Scientist: The target is an HPt (histidine-containing phosphotransfer) domain-containing protein: MIYNLDKINELAEGDNDFIMAVVGVFLEEVPQDLAELEVALRQKNFESVYKLAHKIKPNVDLLGMEDTRKIALNIETLGKKGKSEEAEITRLVPLLKEDINQVVSELKNDFSF

The starting antibody Fv, numbered sequentially along each chain, is: VH: QVELVQSGAEVKKPGESLKISCKGSGYTFTSRLIGWVRQAPGKGLEWMGIIGPSDSKVRYSPSFQGQVTISADKSISTAYLQWSSLKASDTAMYYCATRLRGSLAFAYWGQGTLVTVSS VL: DIALTQPASVSGSPGQSITISCTGTSSDVGLLNFVSWYQQHPGKAPKLMIYDVSNRASGVSNRFSGSKSGNTASLTISGLQAEDEADYYCSSIDVDTLLYVFGGGTKLTVL

The predicted pose of the binder on its target:
């Protein structure tokens, strides 16, 4: 599994409705944020690229996805610098997408959504 | 109806021990976390810690780790906050609270227990 | 520790709208939707008004609304009434430390 529930379980401590709410919000919002980030990169809108990476970052962190969090942080940092970093951002976004697609698949399989 | 009823006010001297209580009713006691919040006179709210009554797992604020003991007795639907040796700086109002189901917010609060520690 | 910054006081006249701010960091306020707001009248326990940034608690007037932009959450009270005079606290959880944090509180005066 690419994710773990250690942080969510520490917060929930037996509240399964909370766990389901957090997972539900992830599944509804993070794929959309990623799709918008990809559009922004194609449009060379580096402000939107870094803002969307900033938004995705804590969601993957809450799921214990440390390497994915680092990728999102890198995209955010480079996006703040702008066009000069376009090549590296273009290399990183597919890696972020791969991890998000994987965790979405795992969450859908592991939870009854 | 979720209800939390706390034990009565306490007047203590420095060095004395104290255990105050929070009794839950109107819900399955083991289904909700119970948090403890301190409010010193004229000051704001401070989170002290939270307990899962089912497994008695406690998570403390760093400021209160080792300073108090949080516990629960699920057989009587009661959580506790306990000091082994009170200080004058422990003078405060103490609230217990439970979370809204599906959220981290504290929706239900006890009436508070005033603890006064003076010589 | 108090980690969230609120103004010490705000004031307004009956019928006006006021906004109370709550500023933190990306890990507690900015990027996840865990902000809650509490009203506390003197001598009373806190009362939950808003949870998860913008959801009103049961029985709370629609004059109370919550929002967030960046690392700042806001509580807005429209149609200000005398009974709204109280202390208001924001709260969240820091996702990195898993600690609850409260704001320092804001005294609302209705003039």
């Amino acid at each position: 599994m690419i994710y773990n529930l250690d942080k969510i379980n520490e917060l929930a401590e037996g509240d399964n409705d909370f766990i389901m709410a957090v997972v539900g919000v992830f599944l509804e919002e993070v794929p959309q944020d990623l799709a918008e980030l990809e559009v922004a990169l194609r449009q060379k809108n580096f402000e939107s690229v870094y803002k969307l990476a900033h938004k995705i970052k804590p969601n993957v962190d809450l799921l214990g996805m440390e390497d994915t969090r680092k990728i999102a942080l890198n995209i955010e940092t480079l996006g703040k610098k702008g066009k000069s970093e376009e090549a590296e951002i273009t290399r990183l976004v597919p890696l972020l997408k791969e991890d998000i697609n994987q965790v979405v698949s795992e969450l859908k399989n592991d939870f009854s959504f | 109806q979720v209800e939390l009823v706390q034990s009565g006010a306490e007047v203590k001297k420095p060095g004395e021990s104290l255990k105050i209580s929070c009794k839950g009713s109107g819900y399955t006691f083991t289904s909700r976390l119970i948090g403890w919040v301190r409010q010193a006179p004229g000051k704001g709210l401070e989170w002290m810690g939270i307990i899962g009554p089912s497994d008695s797992k406690v998570r403390y604020s760093p400021s209160f780790q080792g300073q108090v003991t949080i516990s629960a007795d699920k057989s009587i639907s009661t959580a506790y906050l306990q000091w082994s040796s009170l200080k004058a700086s422990d003078t405060a109002m103490y609230y217990c609270a439970t979370r809204l189901r599906g959220s981290l917010a504290f929706a239900y609060w006890g009436q508070g227990t005033l603890v006064t520690v003076s010589s | 520790d108090i980690a969230l910054t609120q103004p010490a006081s705000v004031s307004g006249s009956p019928g006006q709208s006021i906004t109370i701010s709550c500023t933190g960091t990306s890990s507690d306020v900015g990027l996840l939707n865990f902000v809650s707001w509490y009203q506390q009248h003197p001598g009373k326990a806190p009362k939950l008004m808003i949870y998860d940034v913008s959801n009103r608690a049961s029985g709370v007037s629609n004059r109370f609304s919550g929002s967030k932009s960046g690392n700042t959450a806001s509580l807005t009270i429209s149609g200000l009434q005398a009974e709204d005079e109280a202390d208001y606290y924001c709260s969240s959880i820091d996702v990195d430390t898993l600690l609850y944090v409260f704001g320092g509180g804001t005294k609302l005066t209705v003039l």

Colleague: All structures and binding outcomes here are computational predictions, not assay measurements.

Scientist: What happens with heavy G52R, heavy K57R and light V95I?

Colleague: Together they are predicted to be helpful, making this the reference, the design we edit and compare against. In CDR-H2, heavy Arg52 rests against target Glu13, which glycine only grazes, while heavy Arg57 holds no lasting contact. In CDR-L3, light Ile95 meets target Leu62 as valine does. Heavy Arg101 also gains a salt bridge to target Asp17. Covering acidic residues may help, but no edit earns sole credit.

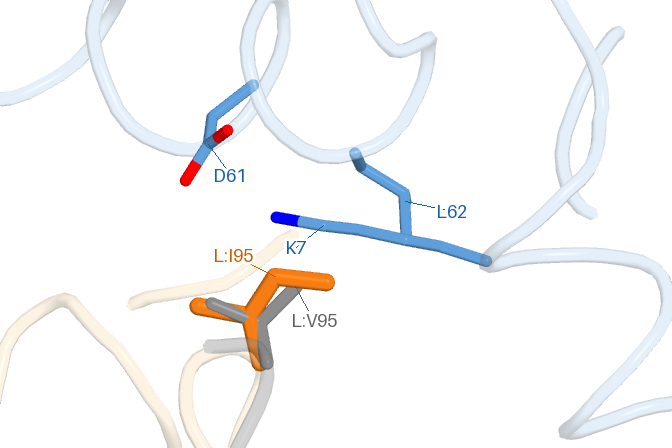
Light V95I by target Lys7, Asp61 and Leu62, with the old side chain gray, the new orange and the target's residues blue. The close-ups each come from a single predicted structure, whose polar contacts are dashed; the text follows the consensus of the predictions, so the two can differ.

Scientist: How about heavy R99I with light L98Y?

Colleague: That is predicted to be very harmful. In the reference, heavy Arg99 in CDR-H3 hydrogen-bonds to the backbone of target Leu11 and Ala12, and light Leu98 lies against target Lys7, Glu10 and Leu11. Isoleucine's side chain cannot donate those bonds, though the variant has no reliable pose to confirm a cause.

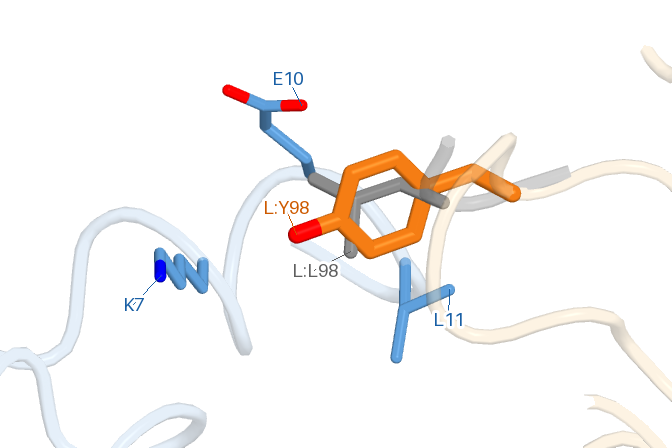
Light L98Y by target Lys7, Glu10 and Leu11.

Scientist: And heavy R99N with heavy S103G?

Colleague: This step is also predicted to be very harmful. Asparagine may be too short to reach the backbone that arginine holds, while replacing heavy Ser103, which skims target Asp15 and Phe18, could loosen the loop. The antibody's placement is too uncertain to tell.

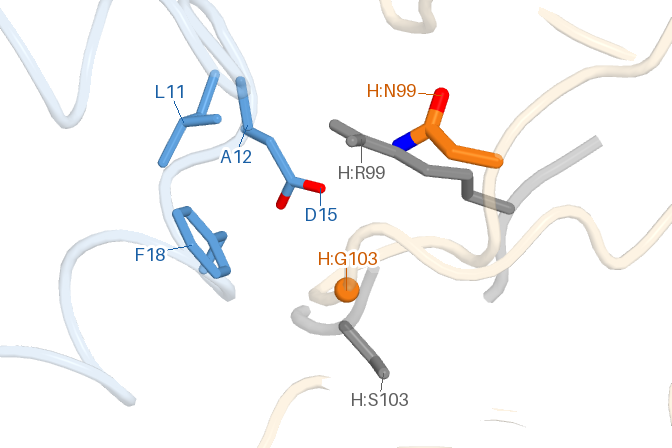
Heavy R99N and S103G by target Leu11, Ala12, Asp15 and Phe18.

Scientist: What does light L31A do?

Colleague: It is predicted to be helpful and joins the reference. In CDR-L1, leucine presses on target Pro58, whereas alanine hardly reaches it, and light Leu32 loses contact with target Asn59. These losses don't explain the gain; perhaps a smaller residue is easier to accommodate.

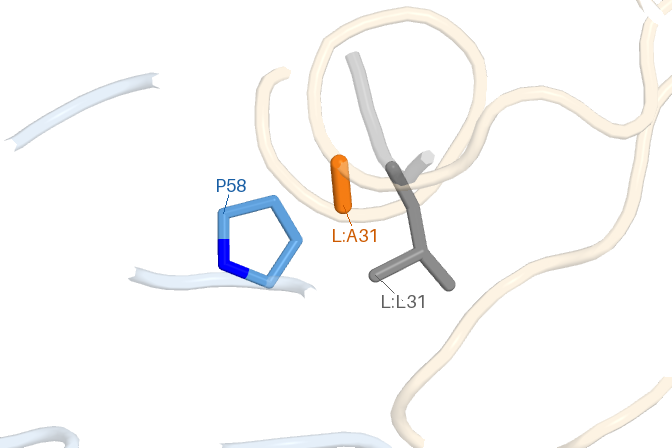
Light L31A by target Pro58, with the old binder laid onto the new pose.

Scientist: And heavy L33A?

Colleague: Predicted to be helpful too, it is carried forward. Alanine keeps leucine's contact from CDR-H1 to target Glu13. Heavy Arg99 now also meets that glutamate, although heavy Arg52 loses a hydrogen bond to its backbone. Less hydrophobic bulk may suit this charged spot.

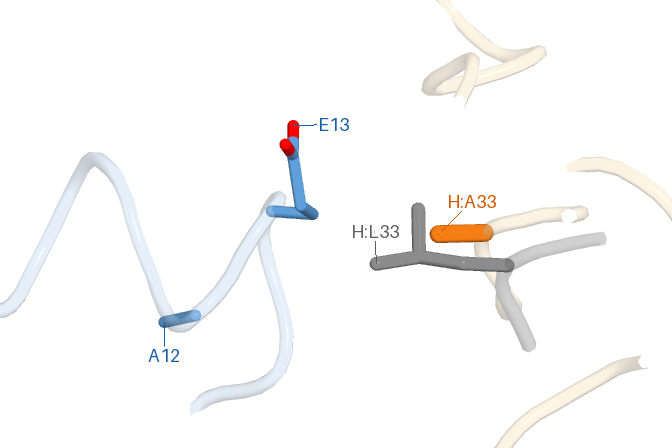
Heavy L33A by target Ala12 and Glu13.

Scientist: Suppose we combine heavy R99Y, heavy G102Y and light A31I?

Colleague: The trio is predicted to be very harmful, and yields no trustworthy pose. It replaces the arginine gripping the target backbone, the CDR-H3 glycine whose backbone bonds to target Asp15, and the alanine beside target Pro58. Lost hydrogen bonds and crowding are both plausible.

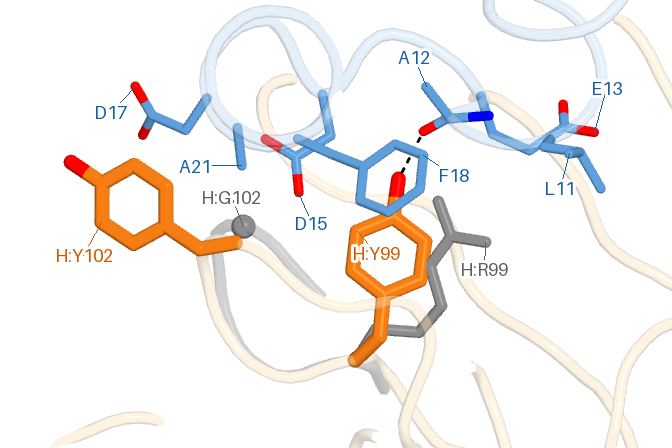
Heavy R99Y and G102Y by target Leu11, Ala12, Glu13, Asp15 and Phe18.

Scientist: What about heavy R57K with light I93V?

Colleague: The pair is predicted to be helpful and gives the new reference. Heavy Arg57 by now forms a salt bridge with target Glu10, which the restored lysine only brushes. Light Val93 likewise retreats from target Leu11, where isoleucine packs. The contacts leave this improvement unexplained.

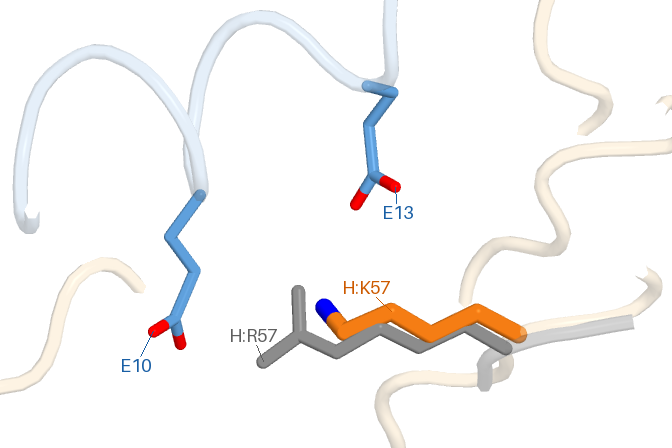
Heavy R57K by target Glu10 and Glu13.

Scientist: How do heavy R59G and heavy G102D fare?

Colleague: They are predicted to be very harmful. Glycine gives up heavy Arg59's salt bridges from CDR-H2 to target Glu10 and Glu13. Heavy Asp102 loses the backbone bond to target Asp15 and sits against target Asp17. Both edits make the binder more negative, which probably suits this acidic surface poorly.

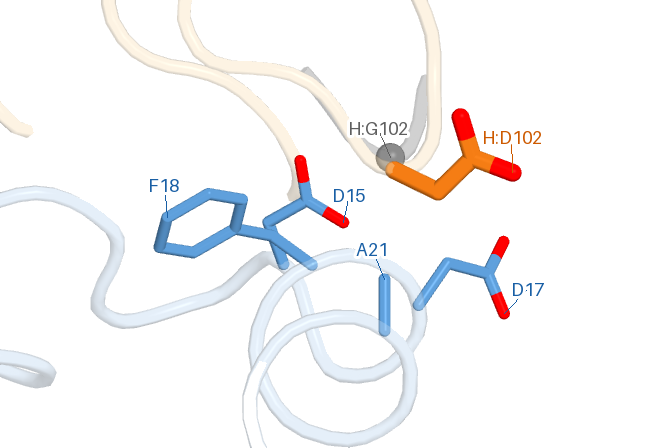
Heavy G102D by target Asp15, Asp17, Phe18 and Ala21.

Scientist: What about heavy R59Y?

Colleague: Alone, it is predicted to be very harmful. Tyrosine touches target Glu10 and Glu13 but cannot form arginine's salt bridges, suggesting that this position needs charge more than bulk.

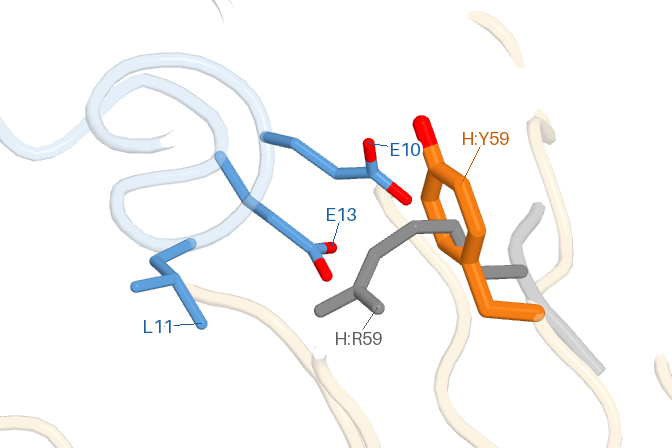
Heavy R59Y by target Glu10, Leu11 and Glu13.

Scientist: And heavy R99G?

Colleague: That edit is predicted to be very harmful. Glycine loses the bonds to the backbone of target Leu11 and Ala12, plus the contact with target Glu13. This isolates heavy Arg99, whose long side chain probably satisfies carbonyls exposed at a helix end.

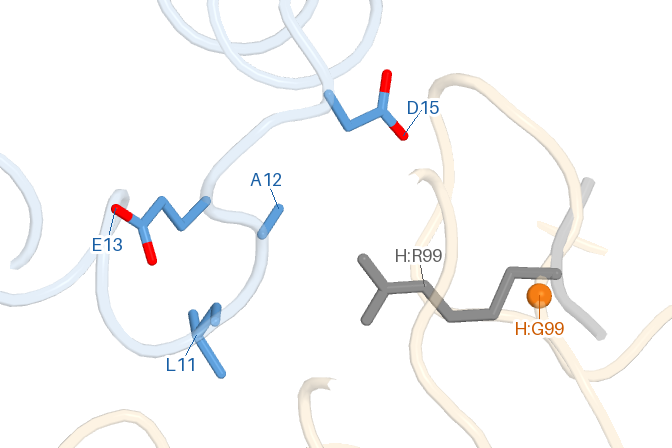
Heavy R99G by target Leu11, Ala12, Glu13 and Asp15.

Scientist: What comes of light I95Y?

Colleague: It is predicted to be harmful. Tyrosine still lies against target Pro58 and Asp61, but the backbone hydrogen bond to target Lys7 disappears. The ring may shift the loop, at a cost that added CDR-L1 contacts don't repay.

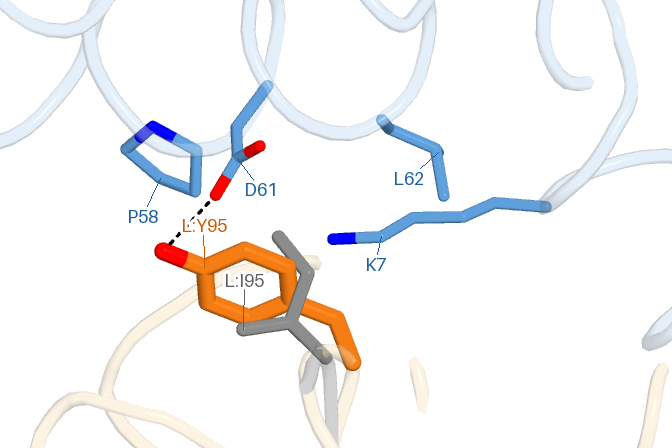
Light I95Y by target Lys7, Pro58, Asp61 and Leu62.

Scientist: And heavy K57H with light I95V?

Colleague: This step is predicted to be harmful. Histidine loses lysine's faint contact with target Glu10. Valine keeps the bond to target Lys7 but no longer packs against target Pro58 and Asp61. Its shorter reach may matter, though either edit could be responsible.

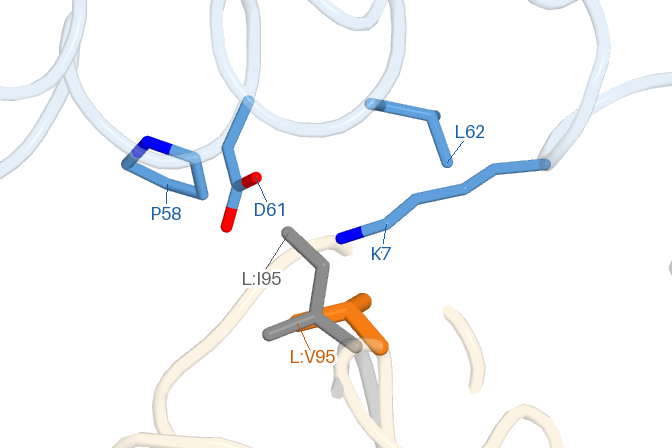
Light I95V by target Lys7, Pro58, Asp61 and Leu62.

Scientist: What if heavy R59Y comes with light G30P?

Colleague: The combination is predicted to be very harmful. Tyrosine offers a hydrogen bond to target Glu10 in place of the salt bridges, and proline loses glycine's glancing contact with target His54. Heavy R59Y is very harmful alone, so proline's share is unclear.

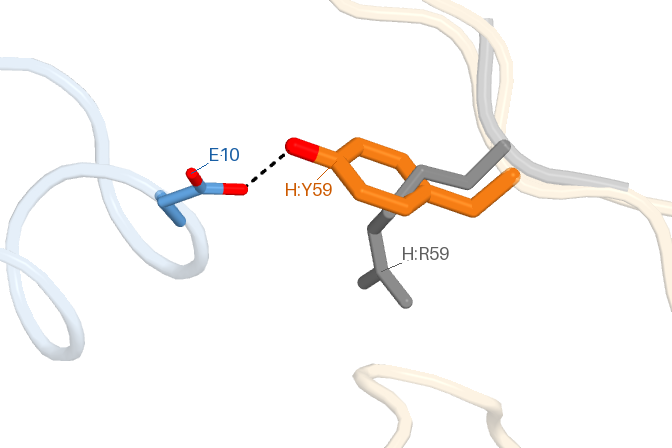
Heavy R59Y by target Glu10, with the old binder laid onto the new pose.

Scientist: How about heavy L104I and light L98T?

Colleague: They are predicted to be harmful. In CDR-H3, heavy Ile104 keeps leucine's contact with target Phe18 but loses target Leu11. Light Thr98 gains a hydrogen bond to target Glu10 but leaves target Lys7. Reduced nonpolar packing may outweigh the new bond.

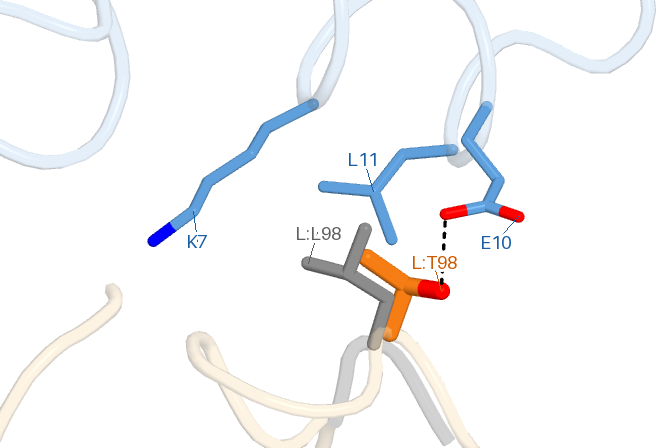
Light L98T by target Lys7, Glu10 and Leu11.

Scientist: And heavy R52G, heavy L104I and light I95V?

Colleague: Together they are predicted to be very harmful. Heavy Gly52 scarcely reaches target Glu13, and light Val95 loses target Pro58, while heavy Ile104 here keeps both target Leu11 and Phe18. Several losses may add up, but the step cannot separate them.

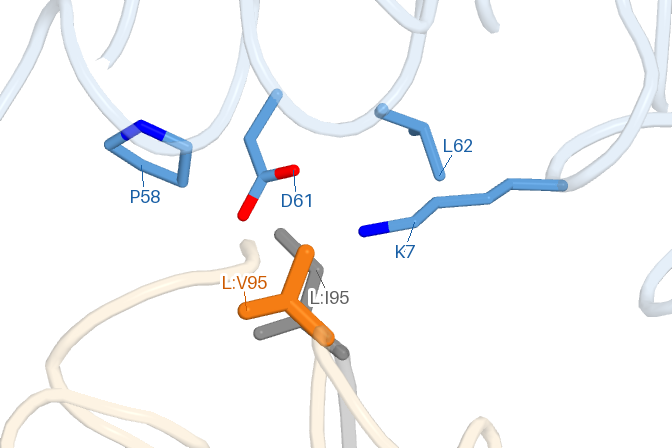
Light I95V by target Lys7, Pro58, Asp61 and Leu62.

Scientist: What does heavy G102R do?

Colleague: It is predicted to be harmful. The backbone bond to target Asp15 survives and arginine adds contact with target Asp17, so the contacts offer no explanation. Glycine may permit a loop shape that other residues strain.

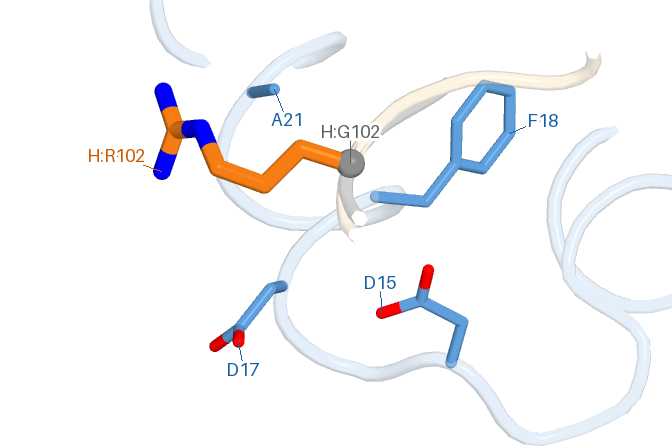
Heavy G102R by target Asp15, Asp17, Phe18 and Ala21.

Scientist: Which design ranks best overall?

Colleague: The reference from the seventh step, carrying heavy L33A and G52R with light L31A, I93V and V95I. It is predicted to bind far better than the start, with a confidently modelled interface: VH: QVELVQSGAEVKKPGESLKISCKGSGYTFTSRAIGWVRQAPGKGLEWMGIIRPSDSKVRYSPSFQGQVTISADKSISTAYLQWSSLKASDTAMYYCATRLRGSLAFAYWGQGTLVTVSS VL: DIALTQPASVSGSPGQSITISCTGTSSDVGALNFVSWYQQHPGKAPKLMIYDVSNRASGVSNRFSGSKSGNTASLTISGLQAEDEADYYCSSVDIDTLLYVFGGGTKLTVL

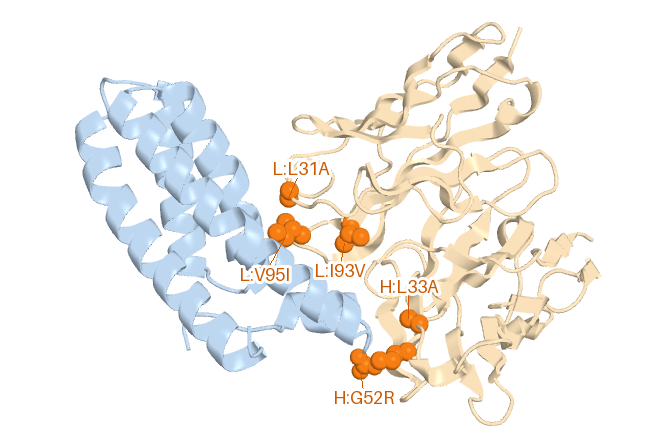
The final complex, target pale blue and binder pale orange, with side chains that differ from the start as orange spheres.

Scientist: So what does this target want from a binder?

Colleague: The predictions favor well-placed arginines: heavy Arg59 pairing with target Glu10 and Glu13, and heavy Arg99 bonding to the backbone of target Leu11 and Ala12. Heavy Arg52 and Arg101 also meet acidic residues, though neither is tested alone.

Beside these, they favor nonpolar packing: heavy Leu104 on target Leu11 and Phe18, light Leu98 on target Lys7 and Leu11, and light Ile95 on target Pro58. Small residues suit heavy positions 33 and 102 and light position 31.

They argue against replacing heavy Arg59 or Arg99, putting tyrosine at light position 95, or enlarging heavy Gly102, even with a positive charge facing the target's acidic residues.